# Editing a nanobody against a Rhizobium DUF1311 protein

The target was a DUF1311 domain-containing protein from Rhizobium.

Target sequence: MRIVILALGIAATISSEAPTAEPDHWQKMYLSCLSADVIVNAHRSCIPPSDLFVAAESECKGSLRLADQEIEMRHALDGAKRLARTEAWRSEVEEYRKRVIAMAVEVQINKRHCP

Starting nanobody, numbered sequentially along the chain: AVQLQASGGGFVQPGGSLRLSCAASGFTASYQYSGWFRQAPGKEREFVSAINLIFGWTYYADSVKGRFTISRDNSKNTVYLQMNSLRAEDTATYYCARLRARGYSDPESLSSYDVWGQGTQVTVSS

All structures and binding outcomes described here were computed, and none was measured.

1. With W57K in CDR2 and G103H in CDR3, the nanobody was predicted to be a far weaker binder than the starting design. Its W57 had packed against target residues E22, P23, K28, L31 and Y96, while the backbone of G103 had hydrogen-bonded to target S63. The variant could not be placed reliably on the target. Trading a broad aromatic ring for a flexible, charged lysine was a plausible cause, though the two edits were not separated.

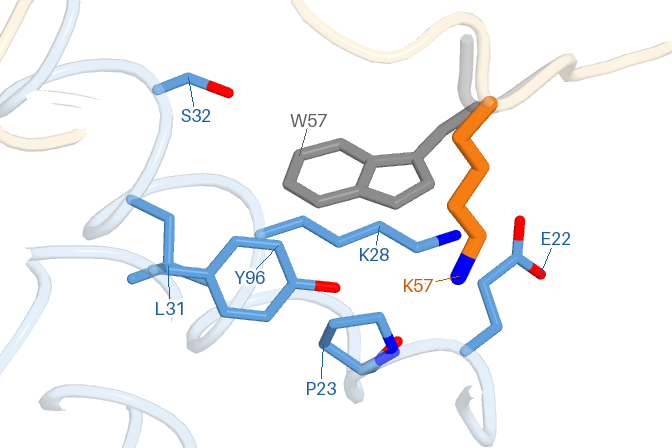
W57K laid onto the earlier pose near target P23, K28, L31 and Y96, with the old side chain gray, the new one orange and target residues blue. These views use one predicted model apiece and draw its polar contacts as dashes; the text goes by what most predictions agree on, which may be fewer bonds.

2. The binder with R102A and D106M, both in CDR3, roughly matched the starting design in predicted binding. R102 had only grazed target M29 and C33, and D106 had grazed target H25 and M29. Afterward, the alanine brushed target V40 and the methionine found no steady partner. The nanobody shifted, gaining CDR1 hydrogen bonds to target H43 and S35 while losing some contacts with target S32. Neither original side chain seemed essential, and the starting design remained the current lead.

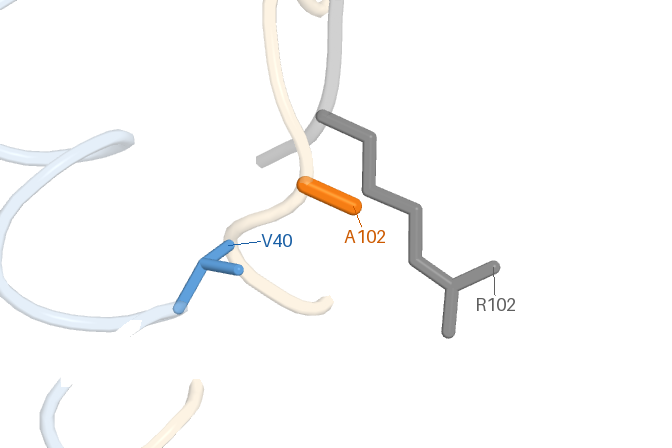
R102A beside target V40, with the old binder laid onto the new pose.

3. The computed verdict on Y59R, in CDR2, was detrimental. The tyrosine had rested against target K28, whereas the arginine variant had no dependable binding position. An aromatic ring can lie along the hydrocarbon part of a lysine, so arginine may have given up that fit while bringing like charges together.

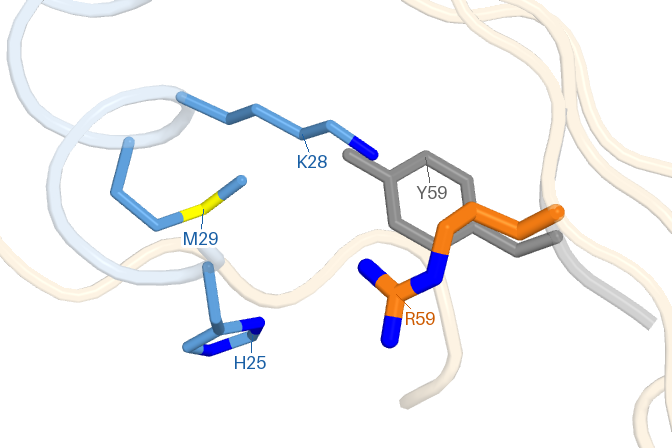
Y59R with target H25, K28 and M29.

4. Following A29F in CDR1 and Y104E in CDR3, the nanobody was expected to bind less tightly than the current lead. A29 had made only glancing contact with target I39 and H43. Y104 had packed against target G62 and L66 and hydrogen-bonded to target R65. The new arrangement was too uncertain to read, so the cost could have come from the added bulk at position 29, the lost ring at 104, or both.

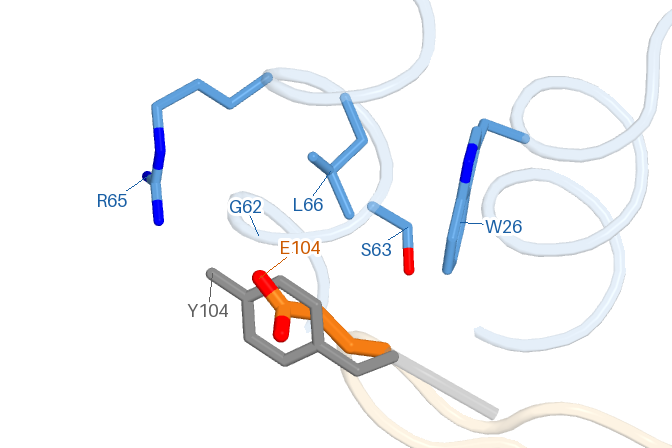
Y104E with target G62, R65 and L66.

5. As a variant of the current lead, W57N was a much weaker binder in the prediction, and no trustworthy complex emerged. This time the CDR2 tryptophan was changed alone. Asparagine is small and polar, and it probably could not cover the target surface that the large ring had spanned, from loop residues E22 and P23 to helical residues K28, L31 and Y96.

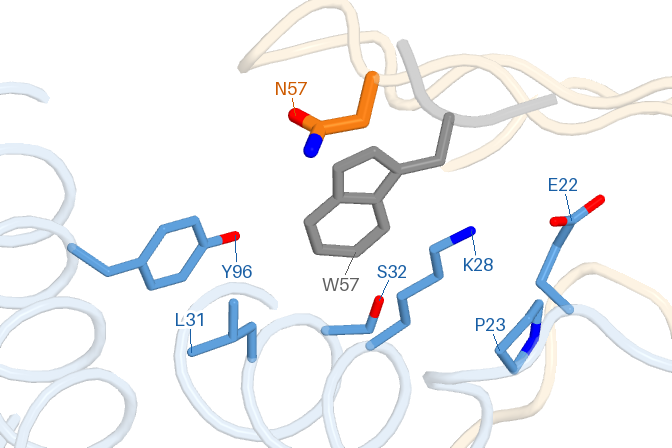
W57N with target E22, P23, K28, L31 and Y96.

6. The binder with R102T and D106H was predicted to perform about as well as the current lead. Both CDR3 positions had been marginal and stayed so: threonine just reached target A36, and histidine made no lasting contact. The nanobody shifted again, gaining hydrogen bonds to target H43 and S35 but giving up contacts with target S32 and R99. A second, chemically different pair of replacements had been tolerated, suggesting that the design depended little on these side chains.

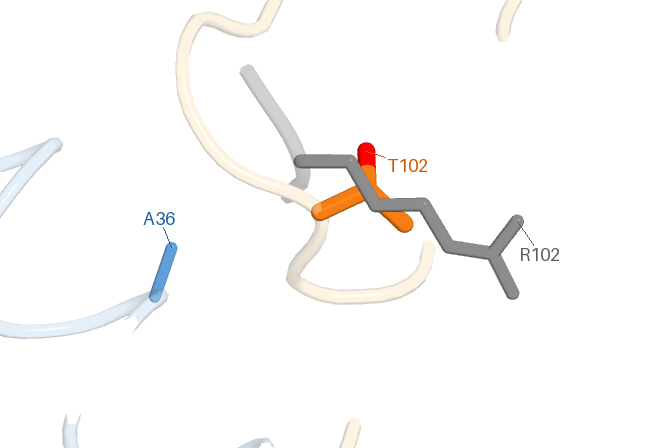
R102T beside target A36, with the old binder laid onto the new pose.

7. For N52H in CDR2, the computed verdict was beneficial, and this variant became the current lead. Histidine kept the hydrogen bond that asparagine had made to target S32. The differences lay nearby: binder Q32 gained a hydrogen bond to target S35 and binder F55 gained packing against target V100, while binder Y33 lost its bond to target S32. The ring may have preserved the polar contact while seating its neighbors better.

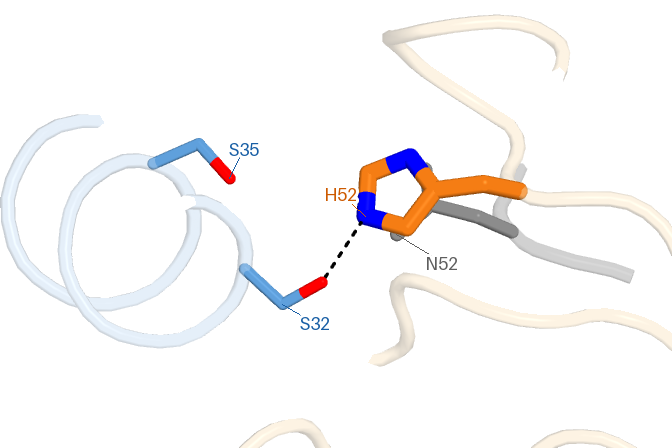
N52H with target S32 and S35.

8. After F55P in CDR2, the nanobody was expected to bind far less tightly than the current lead. The phenylalanine had nestled among target L31, S35, Y96, R99 and V100, a helical patch offering considerable nonpolar surface. With proline, no reliable placement was found. Proline lacks the reach of the aromatic side chain and also constrains the backbone, and either could have disrupted the fit.

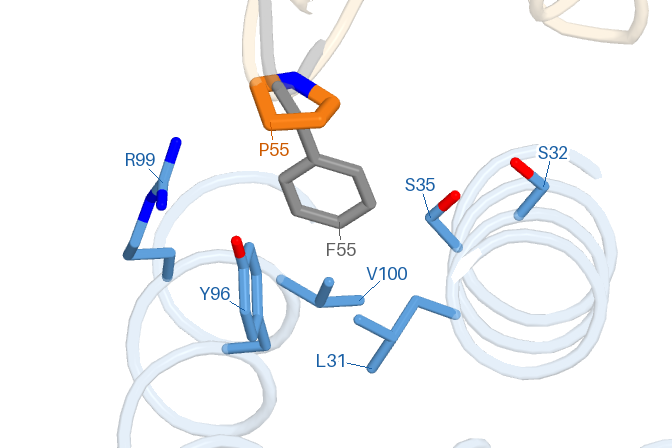
F55P laid onto the earlier pose near target L31, S35, Y96, R99 and V100.

9. The variant carrying H52I and F55Y, both in CDR2, was predicted to be a much weaker binder than the current lead, and its position on the target was unresolved. Isoleucine's side chain cannot make the hydrogen bond that histidine had offered target S32. Tyrosine added a hydroxyl to the ring that had sat against target L31, Y96 and V100, where it may have lacked room or a partner. Neither edit could be blamed individually.

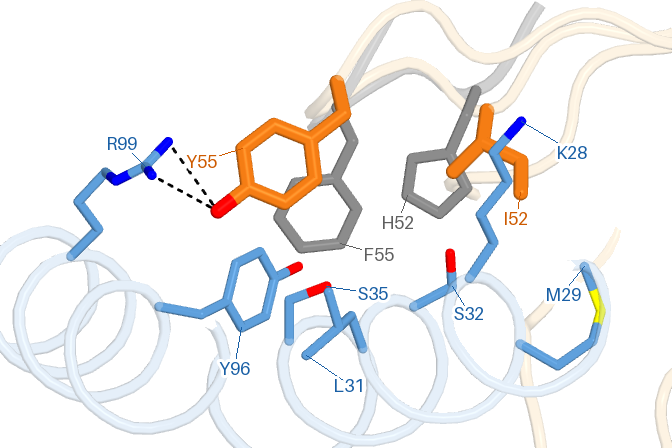
H52I and F55Y with target L31, S32, S35, Y96 and R99.

10. The binder with Q32S in CDR1 and W57G in CDR2 fell far short of the current lead in predicted binding. Q32 had hydrogen-bonded to target S35 and leaned on target A36, and serine has a shorter reach. Glycine removed the entire side chain that had covered the target patch around K28, L31 and Y96. No dependable complex was modelled. Given the W57N result, losing tryptophan was probably enough, leaving the effect of Q32S unknown.

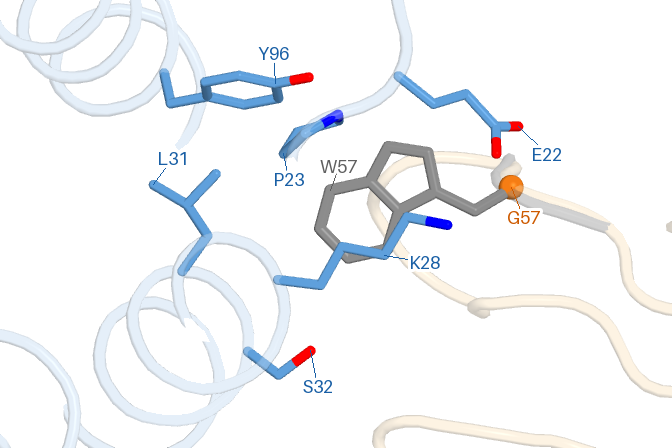
W57G laid onto the earlier pose near target P23, K28, L31 and Y96.

11. The computed verdict on S30L in CDR1 with G103R in CDR3 was strongly beneficial, and both edits joined N52H in the current lead. S30 had only skimmed target V40, whereas leucine packed against target I39 and H43. G103 had lightly touched target W26, M29 and S63, whereas arginine lay against target C33 and formed salt bridges with target D37 and E59. The nanobody also shifted, bringing its F27 against target K111 and letting its Q32 and Y33 hydrogen-bond to target S32, at the expense of some earlier contacts. Both edits looked chemically well matched, but their shares of the gain could not be separated here.

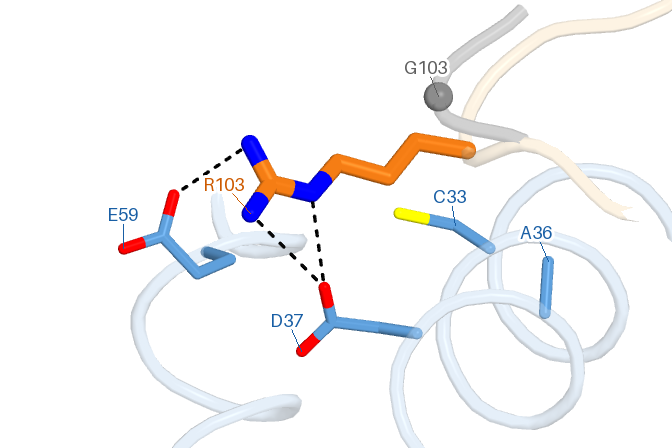
G103R with target C33, A36, D37 and E59, with the old binder laid onto the new pose.

12. Following L30Q, the nanobody was expected to bind much less tightly than the current lead. Leucine's packing against target I39 and H43 dwindled to a faint contact between glutamine and that histidine. Glutamine is about as large as leucine but ends in a polar amide. Since serine had also made little contact, this stretch of target helix appeared to favor nonpolar bulk from CDR1.

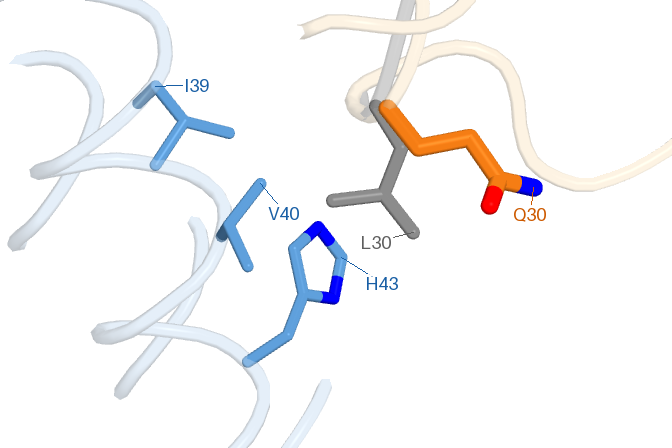
L30Q with target I39, V40 and H43.

13. As a variant of the current lead, R103S was a weaker predicted binder. The salt bridges from CDR3 to target D37 and E59 disappeared, and serine only brushed target C33 and A36. This single edit supported the idea that arginine contributed through its length and positive charge, which let it engage both acidic residues at once.

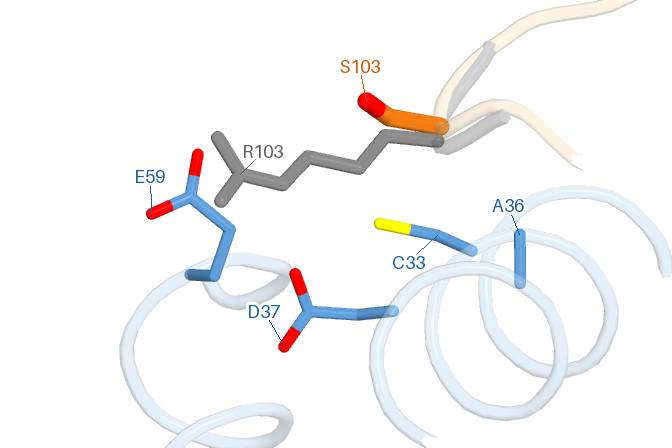
R103S with target C33, A36, D37 and E59.

14. The binder with Y59P in CDR2 and Y104W in CDR3 was predicted to underperform the current lead. By now Y59 only grazed target K28, and proline made similarly faint contact with target E22. Tryptophan packed against target W26 and M29, where Y104 had scarcely reached the methionine. Binder Q32 gained a hydrogen bond to target S35, and binder Y33 lost its bond to target S32. These contacts did not explain the decline, although proline might have strained the backbone.

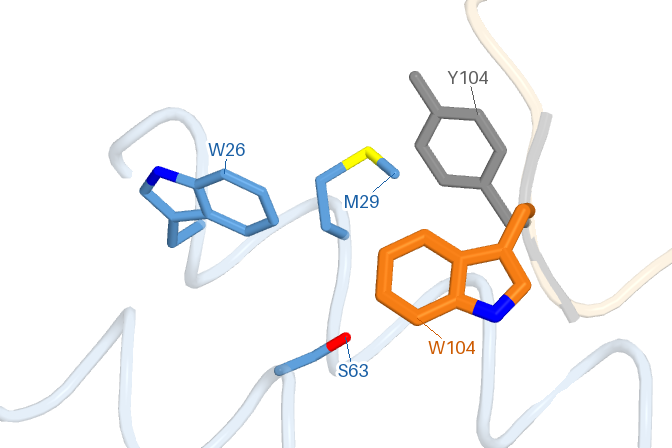
Y104W with target W26, M29 and S63.

15. For I54L in CDR2, the prediction came out beneficial, and the edit was carried into the current lead. Isoleucine had sat loosely near target S35, I39 and R99, while leucine packed against target V100 and M103. Binder Y104 also gained a hydrogen bond to the backbone of target E59. Leucine and isoleucine are the same size but branch at different points, so the gain probably reflected a better shape for this nonpolar patch.

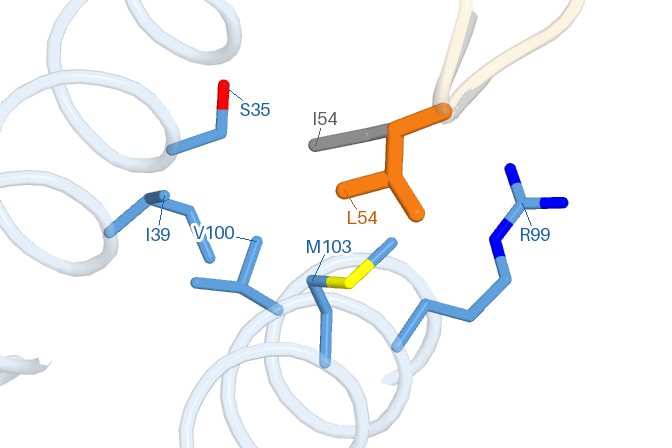
I54L with target S35, I39, R99, V100 and M103.

16. Following W57F, the nanobody was expected to bind about as tightly as the current lead, which kept its tryptophan. Phenylalanine preserved the packing against target P23, K28, L31 and Y96. It lost the contact with target E22 and the hydrogen bond that tryptophan now made to target Y96, while binder Y59 settled against target K28. Aromatic packing therefore seemed to matter more here than that hydrogen bond.

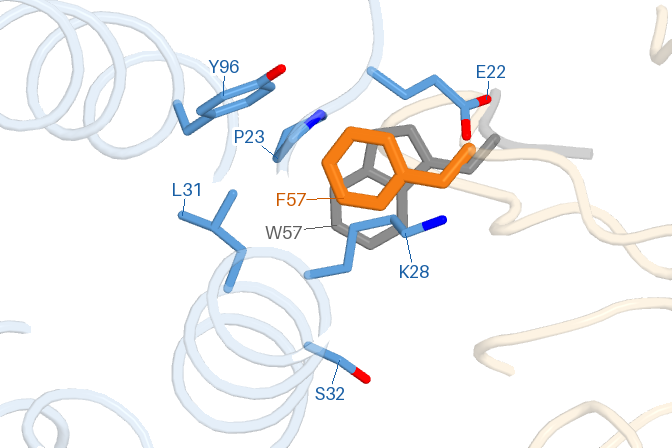
W57F with target E22, P23, K28, L31 and Y96.

17. With W57R, the nanobody was predicted to be a far weaker binder than the current lead. Tryptophan had covered the target patch around K28, L31 and Y96, but the arginine variant could not be positioned with confidence. Arginine is large and can donate hydrogen bonds, so those properties were apparently insufficient. It lacks an aromatic ring, and its charge may have been unfavorable beside target K28.

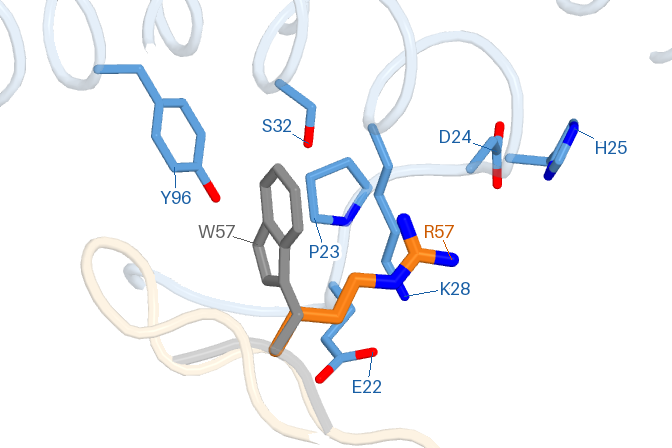
W57R laid onto the earlier pose near target E22, P23, K28 and Y96.

The best design overall was variant 15, which carried S30L, N52H, I54L and G103R. It was predicted to bind far better than the starting nanobody, and its interface was modelled with confidence.

Final sequence: AVQLQASGGGFVQPGGSLRLSCAASGFTALYQYSGWFRQAPGKEREFVSAIHLLFGWTYYADSVKGRFTISRDNSKNTVYLQMNSLRAEDTATYYCARLRARRYSDPESLSSYDVWGQGTQVTVSS

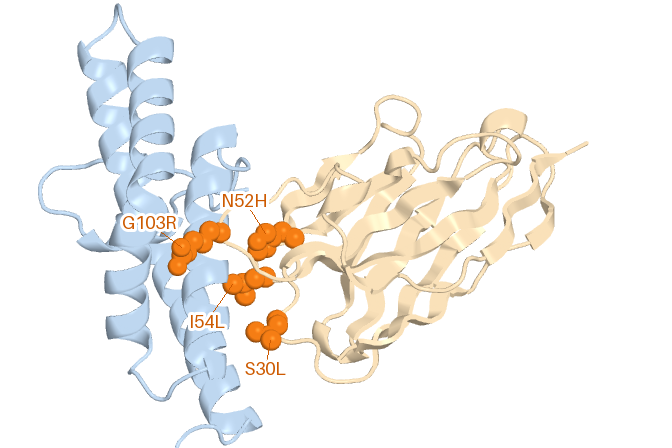
The whole final complex, with the target pale blue, the binder pale orange and the side chains that differ from the start shown as orange spheres.

Against this target, the predictions favored an aromatic and nonpolar core in CDR2. Binder position 57 did best with tryptophan or phenylalanine over target P23, K28, L31 and Y96. Beside it, the favored binder residues were F55 against target L31, Y96 and V100, and L54 against target V100 and M103. Histidine was preferred to asparagine at binder position 52, though it was not a prominent contact in the final complex. In the other loops, the predictions favored a nonpolar leucine at binder position 30 for target I39 and H43, and a long, positive arginine at 103 for target D37 and E59. Binder positions 102 and 106 tolerated the replacements tried in the starting design.

The binder edits to avoid, according to the predictions, were nonaromatic residues at 57, proline at 55, polar glutamine at 30, short, neutral serine at 103 and arginine at 59. The pairs H52I with F55Y, A29F with Y104E, and Y59P with Y104W were also disfavored, although their individual effects remained unresolved.